# A nanobody against a bacterial 2Fe-2S ferredoxin-type protein

Target, a bacterial 2Fe-2S ferredoxin-type domain-containing protein: MAVYKVTFLPMNVTVEVDPAKFPLQEDGLPGSILDIALGNNIDLQHNCGGKCACTTCHVIVRSAAENLSKMEEDEEDRLDTAEGLTLHSRLGCQAVVGGDVVVEIPPSGRGGHKAPD

Starting nanobody: QVKLEESGGGLVQAGGSLRLSCAASGSISSKYWLGWFRQAPGKEREFVADIYMRTGVTYYADSVKGRFTIYRDNYKNTVYLQMNSLKPEDTAVYYCNAITRRTLVQYWGQGTQVTVSS

Predicted starting complex, target first:
């Protein structure tokens, strides 16, 4: 059984997760960046409850994007409205971890007040 | 499936300006990030700037911020790089690049030479 190391920037916190124990929490896909963040007390906004209906769980992949699940069309379309959209942006509620990965939580996703209209 | 054709390179004196163009064809869409990389002789290819064709959001390398501007024309599927205040260190082959978030497959143009004389 592989344990994955998930690092959250800018706080530089690495958590180890066992995929056999997903989901850790109720919001987001099991084993998603959001699921893992919530299960490890990492502050990541999720105004829609992790349902791909907002962009507040926006994260930026800084390394090993191949270790995240494939982006589906609905995630791609939702992300187009994200503040601070980059080439490496994902919705934390949709990006399921399958290996070691580094993600950054943009300022809008950390205790921010941005909500979907 | 995406084809990129660069143009607008040439010889220019330091302090001068030049505009590069990159026309995209084939299976292009507004979901592409189009951008520019450059490679000087004996150096690695480096990022210059890109733009998201749907929204127009842009990013720049620190070395070109304030001097270069990338902008798009969605009707022509074309991006431009306006290069002002050119320096000899901007001399390179400039390559157009196209990529989407979903696939991360990169398409490259053939490159256009920019030479900045002192």
């Amino acid at each position: 059984m592989a344990v994955y190391k998930v690092t959250f920037l800018p706080m530089n916190v690495t958590v180890e997760v066992d995929p056999a124990k997903f989901p850790l929490q109720e919001d987001g896909l099991p084993g998603s960046i959001l699921d893992i963040a919530l299960g490890n007390n990492i502050d990541l906004q999720h105004n829609c409850g992790g349902k791909c209906a907002c962009t507040t769980c926006h994260v930026i992949v800084r390394s090993a994007a191949e270790n995240l699940s494939k982006m589906e069309e609905d995630e791609e379309d939702r992300l187009d409205t994200a503040e601070g959209l980059t080439l490496h942006s994902r919705l934390g509620c949709q990006a399921v971890v399958g290996g070691d990965v580094v993600v950054e939580i943009p300022p809008s996703g950390r205790g921010g007040h941005k909500a979907p209209d | 499936q995406v084809k990129l054709e660069e143009s607008g390179g040439g010889l220019v004196q330091a302090g001068g300006s030049l505009r590069l163009s990159c026309a995209a064809s084939g299976s292009i869409s507004s979901k592409y990030w189009l951008g520019w990389f450059r490679q000087a002789p004996g150096k690695e290819r480096e990022f210059v700037a890109d733009i998201y064709m749907r929204t127009g959001v842009t990013y720049y390398a620190d070395s070109v911020k304030g001097r270069f501007t990338i902008y798009r024309d969605n009707y022509k599927n074309t991006v431009y790089l306006q290069m002002n205040s050119l320096k000899p260190e901007d001399t390179a082959v400039y390559y157009c690049n196209a990529i989407t978030r979903r696939t991360l497959v990169q398409y490259w143009g053939q490159g256009t030479q920019v030479t900045v004389s002192s």

Residues are numbered sequentially along each chain, with no antibody scheme. All structures and binding effects described here were computed, and none was measured.

The site combined a helical stretch of the target, bearing the acidic E73, E76, D77 and D80, with loops on either side. One loop held K70, M71 and E72; the other ran from G84 through L85, T86 and L87 to H88, ahead of the strand residue S89. The nanobody met this surface with its binding loops, CDR1, CDR2 and CDR3. Each design was made from, and compared with, the best sequence so far, called the template. Every replacement was in the nanobody.

## R101→I

R101→I probably impaired binding, according to the prediction. In CDR3, R101 had packed against the target's M71, L85 and L87 while forming a salt bridge with D80. Isoleucine kept M71 and L87 and reached S89, but lost L85 and the bridge. The neighbouring R102 gained a bridge to target E76 and gave up its hydrogen bond to the M71 backbone. Nonpolar packing apparently reproduced only part of what arginine did.

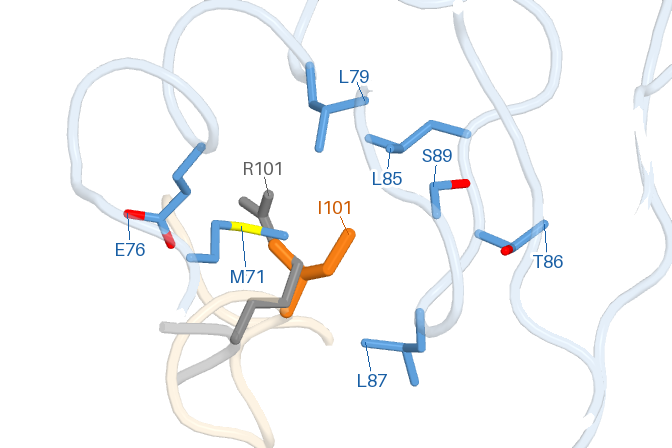
R101→I, with the old side chain gray, the new one orange, and target residues including M71, L85, L87 and S89 blue. Here and below, any dashes link polar atoms that lie close in one sampled model; the text follows the consensus of the predictions, so the two can differ.

## W33→V and Y59→W

The W33→V, Y59→W variant was predicted to bind much less tightly than the template. W33 in CDR1 had covered the target's L85, T86 and L87, while Y59 in CDR2 had packed on L85 and T86 and hydrogen-bonded to the L85 backbone. Valine offered less surface, and tryptophan lacked the tyrosine hydroxyl. No reliable binding pose emerged, and either replacement could have been responsible.

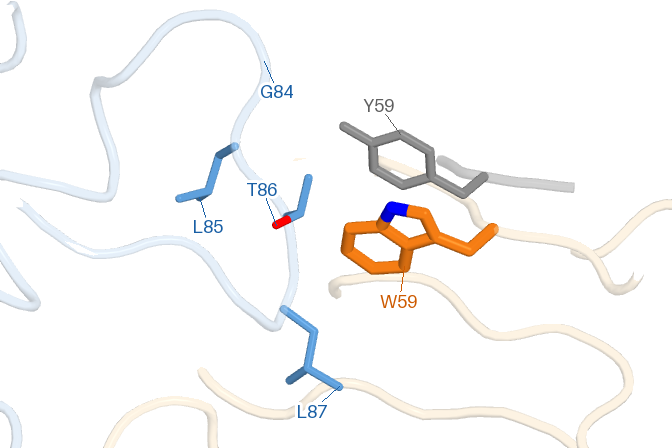
Y59→W beside target G84, L85, T86 and L87.

## R101→G and L104→K

With R101→G and L104→K, the modelled interface was likely far worse than the template's. Glycine removed the side chain linking the target's hydrophobic residues to D80, and probably loosened CDR3. Lysine added a charge in the same loop, where L104 had made no steady target contact. The nanobody could not be placed with confidence, and the two effects could not be separated.

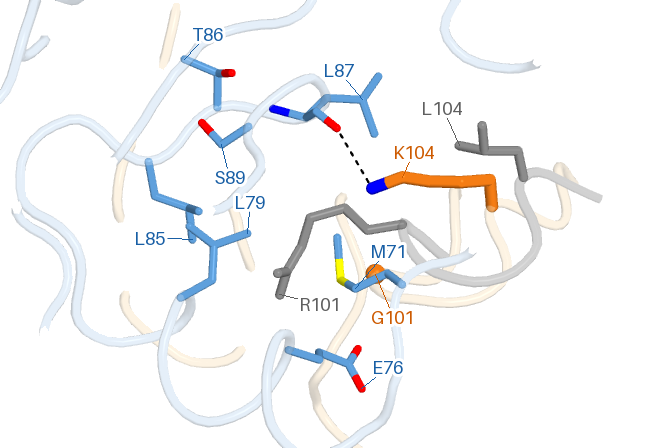
R101→G and L104→K near target M71, E76, L85 and L87.

## L104→I

The model estimated that L104→I diminished binding. Neither isomer held a steady contact with the target from this CDR3 position. Elsewhere, nanobody K31 lost its salt bridge to target D80, and Y59 gained a hydrogen bond to the backbone of target G84. Branching nearer the main chain may have shifted the loop, but the contacts gave no direct explanation.

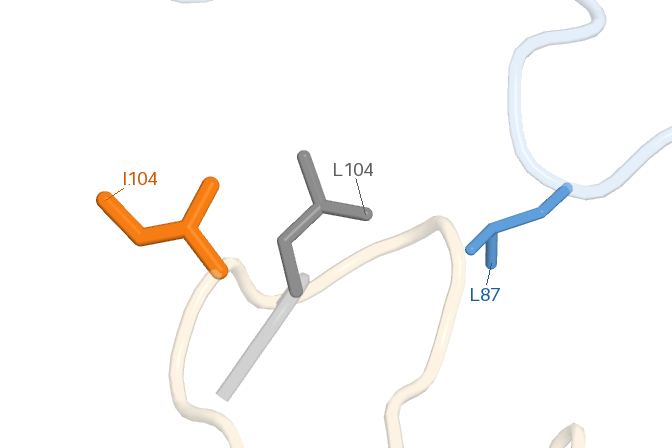
L104→I near target L87.

## K31→R and T103→G

Together, K31→R and T103→G probably weakened binding in the model. K31 in CDR1 had packed on target E76 and formed salt bridges with D77 and D80. Arginine kept these and also bridged to E76, while CDR3 position 103 had no steady contact before or after. However, nanobody Y59 lost its hydrogen bond to target L85 and its packing on T86. Extra charge pairing thus did not ensure a better design, although the cost could not be assigned to either replacement.

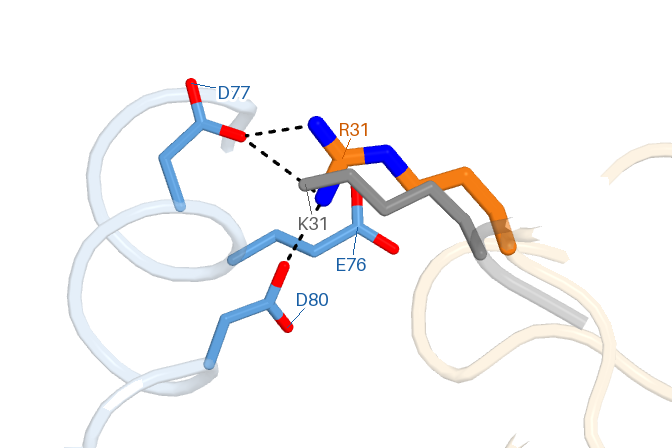
K31→R beside target E76, D77 and D80.

## R54→K and R102→N

The R54→K, R102→N variant was expected to bind less tightly than the template. In CDR2, lysine preserved the salt bridge from position 54 to target D80 but not the packing. In CDR3, R102 had lain along the target's M71, E72, E73 and E76 and hydrogen-bonded to the M71 backbone, close to the like-charged K70. The shorter asparagine only grazed M71 and E76. Nanobody K31 also lost its bridge to D80, while Y59 gained a hydrogen bond to the target's G84 backbone. Any relief of repulsion from K70 seemed outweighed by the lost contacts.

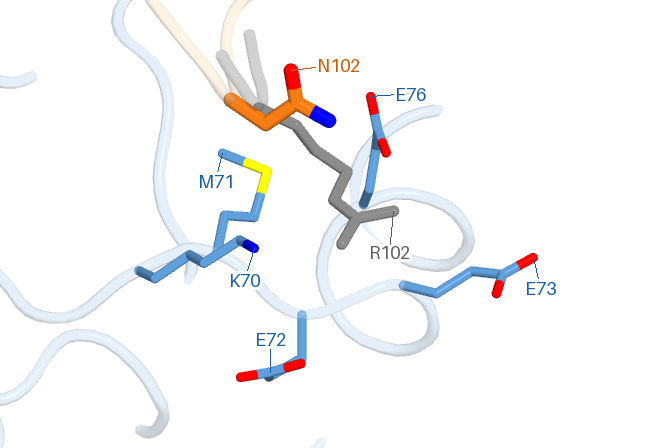
R102→N beside target K70, M71, E72, E73 and E76.

## R101→E

The computed interface for R101→E was likely much poorer than the template's. The replacement put a negative charge where arginine had paired with target D80, in a site already rich in carboxylates. Repulsion was a plausible reason why no dependable pose was found.

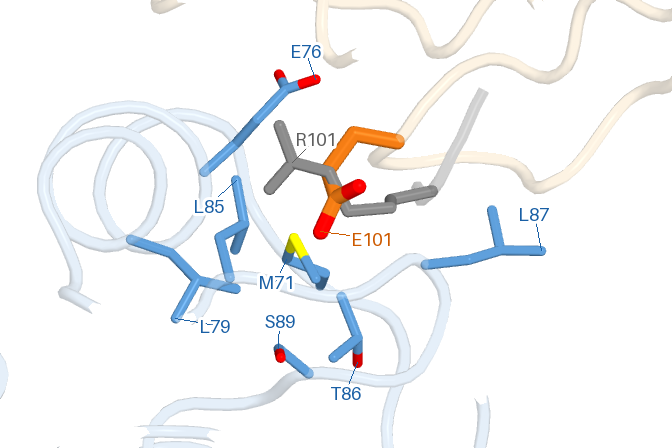
R101→E among target M71, E76, L79, L85 and L87.

## R101→Y

The model estimated that R101→Y sharply reduced binding. Tyrosine offered ample surface for the target's M71, L85 and L87, yet the complex had no well-defined arrangement. A rigid, neutral ring presumably could neither follow the path of arginine's flexible chain nor replace its salt bridge to D80.

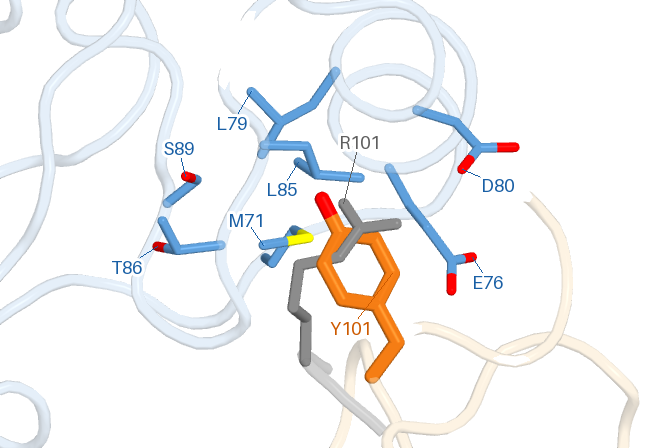
R101→Y among target M71, L79, D80 and L85.

## I99→F and R102→K

I99→F with R102→K probably impaired binding severely, as modelled. I99 in CDR3 had packed on target L87, and phenylalanine may have been too bulky there. Lysine kept the charge of R102 but lacked the broad guanidinium group, a versatile donor to backbone carbonyls such as that of target M71. With no trustworthy pose, neither explanation could be singled out.

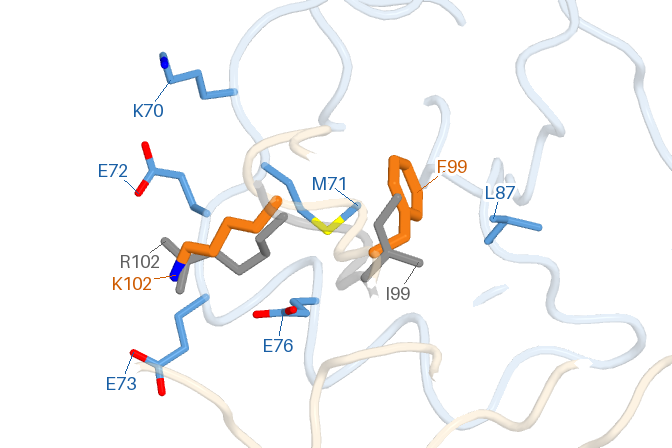
I99→F and R102→K near target L87 and the K70–E73 stretch.

## I99→S and R101→H

The I99→S, R101→H variant was predicted to bind far more weakly than the template. Both original CDR3 residues had packed on target L87. Serine was small and polar, while histidine was shorter than arginine and mostly uncharged at neutral pH, making it a poor partner for D80. The pose became uncertain, perhaps through these combined losses.

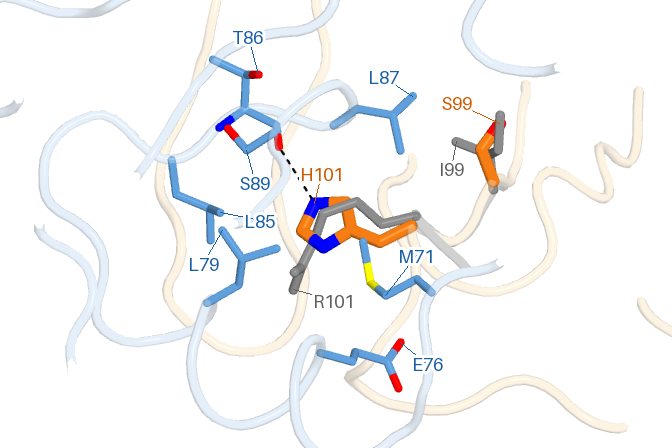
I99→S and R101→H near target M71, L85 and L87.

## R101→T

For R101→T, the predicted interface was likely far inferior to the template's. No convincing pose was obtained. Threonine shared the branching of isoleucine, which had retained a pose, but was smaller and more polar. It probably supplied neither enough packing against target M71 and L87 nor a charge for D80.

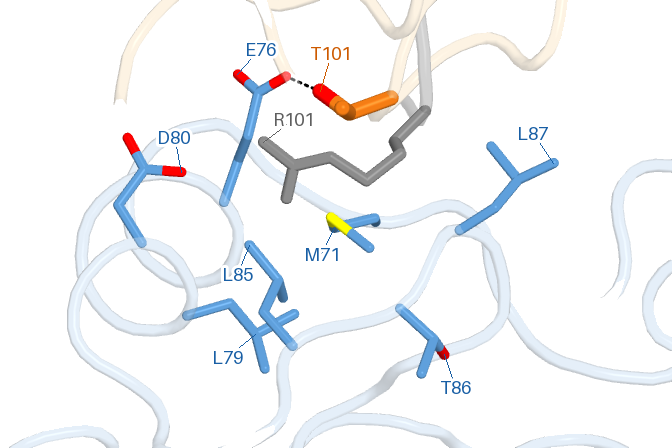
R101→T among target M71, D80, L85 and L87.

## K31→F and R102→N

The model estimated that K31→F with R102→N greatly diminished binding. Both replacements withdrew positive charge from the target's acidic stretch, and the nanobody found no settled position. R102→N had retained a pose when paired with R54→K, which suggested, without isolating it, a cost for phenylalanine facing target D77 and D80.

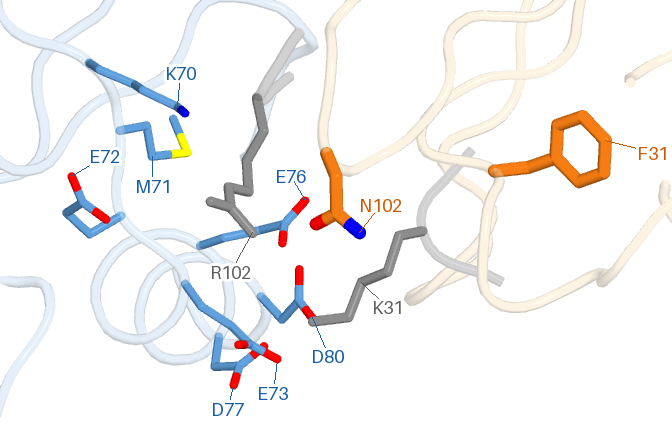
K31→F and R102→N, laid onto the template's pose, near target M71, E73, E76, D77 and D80.

## K31→H

K31→H probably caused a large loss of binding, by the model's account. Histidine lacked both the reach and the dependable charge with which lysine had bridged to target D77 and D80, and no reliable pose remained. Since arginine had preserved those bridges, the position appeared to need a long cationic side chain.

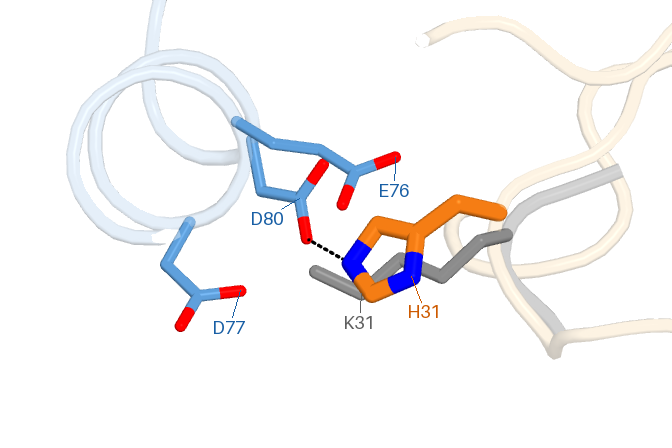
K31→H beside target E76, D77 and D80.

## W33→S

Taken alone, W33→S was expected to leave the nanobody binding much less tightly than the template. Serine could not match the indole's coverage of target L85, T86 and L87, and the complex could not be modelled confidently. Together with the earlier valine-containing design, this pointed to a need for a broad side chain over that loop.

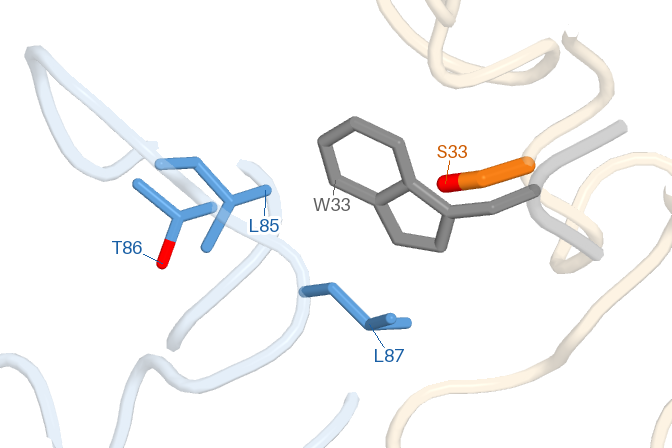
W33→S beside target L85, T86 and L87.

## T55→L

The modelled interface for T55→L was likely better than the template's. T55 in CDR2 had only brushed target D80, whereas the longer leucine packed against it. Nanobody K31 lost its bridge to D80 and now paired with E73, E76 and D77. Closer packing beside the aspartate plausibly accounted for the gain, since even a charged residue offers carbon surface. This design became the template.

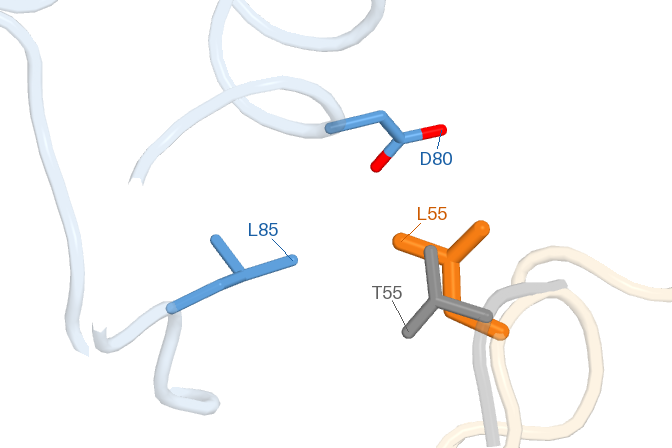
T55→L beside target D80 and L85.

## K31→M and R102→K

The model estimated that K31→M with R102→K strongly reduced binding. Methionine resembled lysine in shape but could not form its salt bridges to target E73, E76 and D77. At position 102, lysine again replaced the arginine that had hydrogen-bonded to the target's M71 backbone. No credible pose resulted, and the contribution of each replacement remained unknown.

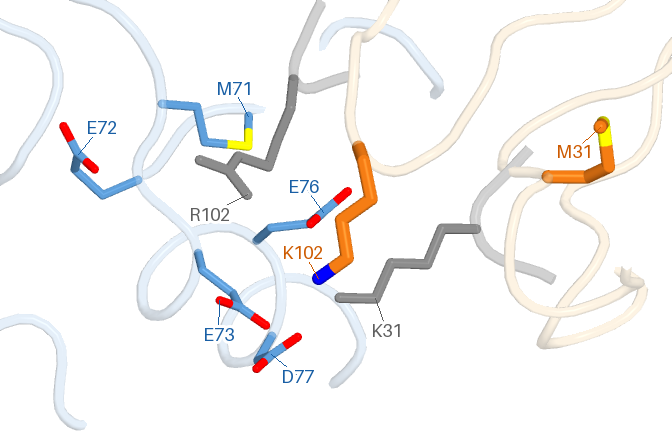
K31→M and R102→K, laid onto the template's pose, near target M71, E72, E73, E76 and D77.

## L55→D and R102→F

L55→D with R102→F probably impaired binding heavily in the prediction. Aspartate introduced a like charge where leucine had packed on target D80. Phenylalanine removed a positive, hydrogen-bonding side chain from beside the target's M71, E72, E73 and E76. Both made the nanobody less complementary to an acidic surface, which may explain why its placement became unreliable.

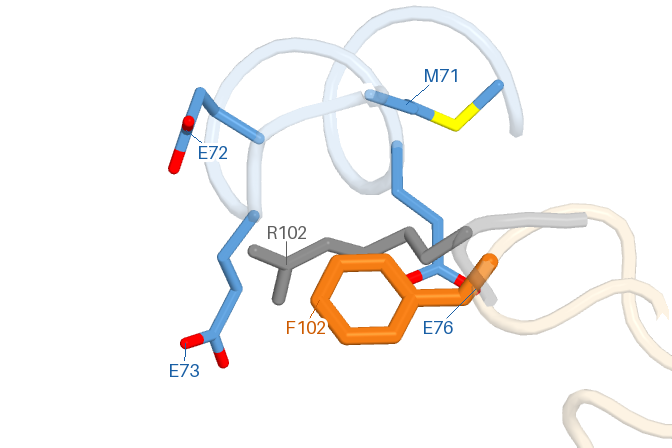
R102→F beside target M71, E72, E73 and E76.

## R101→L

On its own, R101→L was predicted to bind less tightly than the template. Like isoleucine, leucine packed on target M71 and L87 but lost L85 and the salt bridge to D80. Nanobody K31 regained its bridge to D80 at the expense of that to E76. A medium-sized aliphatic residue thus seemed enough to hold the pose, while arginine added reach and charge.

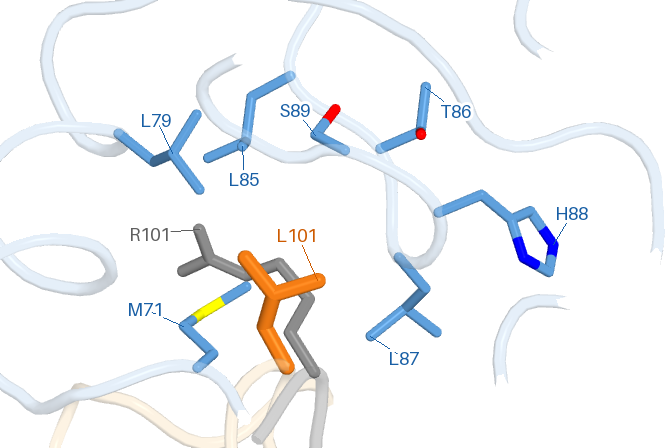
R101→L among target M71, L85, L87 and S89.

## V57→I and Q106→S

With V57→I and Q106→S, the computed interface was likely better than the template's. V57 in CDR2 had scarcely reached target L85, and isoleucine, one carbon larger, packed against it. Position 106 in CDR3 made no steady contact in either form. Elsewhere in that loop, R101 gained a hydrogen bond to the backbone of target E76, and L104 came to pack on L87. Either better filling at position 57 or a resettled CDR3 could have helped. Both replacements were kept.

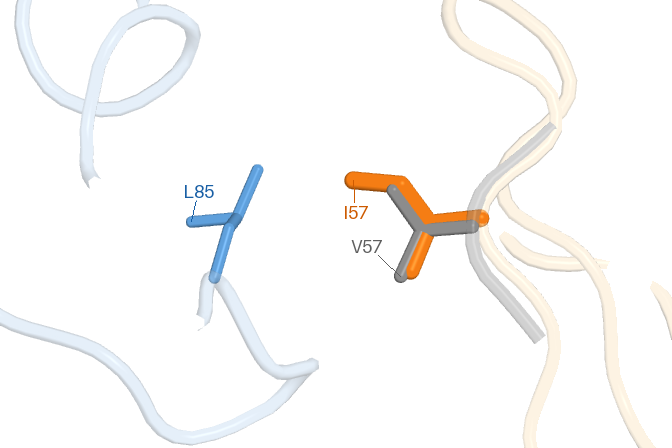
V57→I beside target L85.

## The resulting nanobody

The best design overall carried T55→L, V57→I and Q106→S. It was predicted to bind far better than the starting nanobody, although confidence in its interface was only moderate.

Final sequence: QVKLEESGGGLVQAGGSLRLSCAASGSISSKYWLGWFRQAPGKEREFVADIYMRLGITYYADSVKGRFTIYRDNYKNTVYLQMNSLKPEDTAVYYCNAITRRTLVSYWGQGTQVTVSS

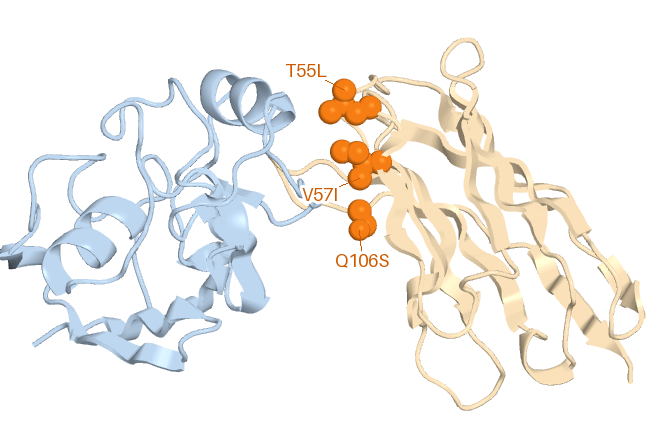
The final complex, with the target pale blue, the nanobody pale orange, and side chains differing from the start as orange spheres.

## What the target asked of a binder

The predictions favored long, positively charged side chains facing the target's acidic stretch. In the final nanobody, K31 paired with E73, E76 and D77, R54 with D77 and D80, and R102 lay along the target's M71–E73 segment. R101 joined the site's two chemistries by packing on M71, L85 and L87 while bridging to D80; no substitute tried matched it.

Over the target's L85–L87 loop, the predictions favored broad aromatic and aliphatic surfaces: W33 across the loop, Y59 hydrogen-bonded to its backbone, and I99 and L104 against L87. Y52, never varied, hydrogen-bonded to D80 and packed on L85. Gains came in designs that enlarged marginal CDR2 contacts with aliphatic residues, L55 against D80 and I57 against L85, the latter alongside S106.

The predictions argued against shrinking W33, removing the charge at position 31 or 101, and placing carboxylates near target D80. Every design that replaced R102 also fared worse, even with lysine, although each carried a second replacement.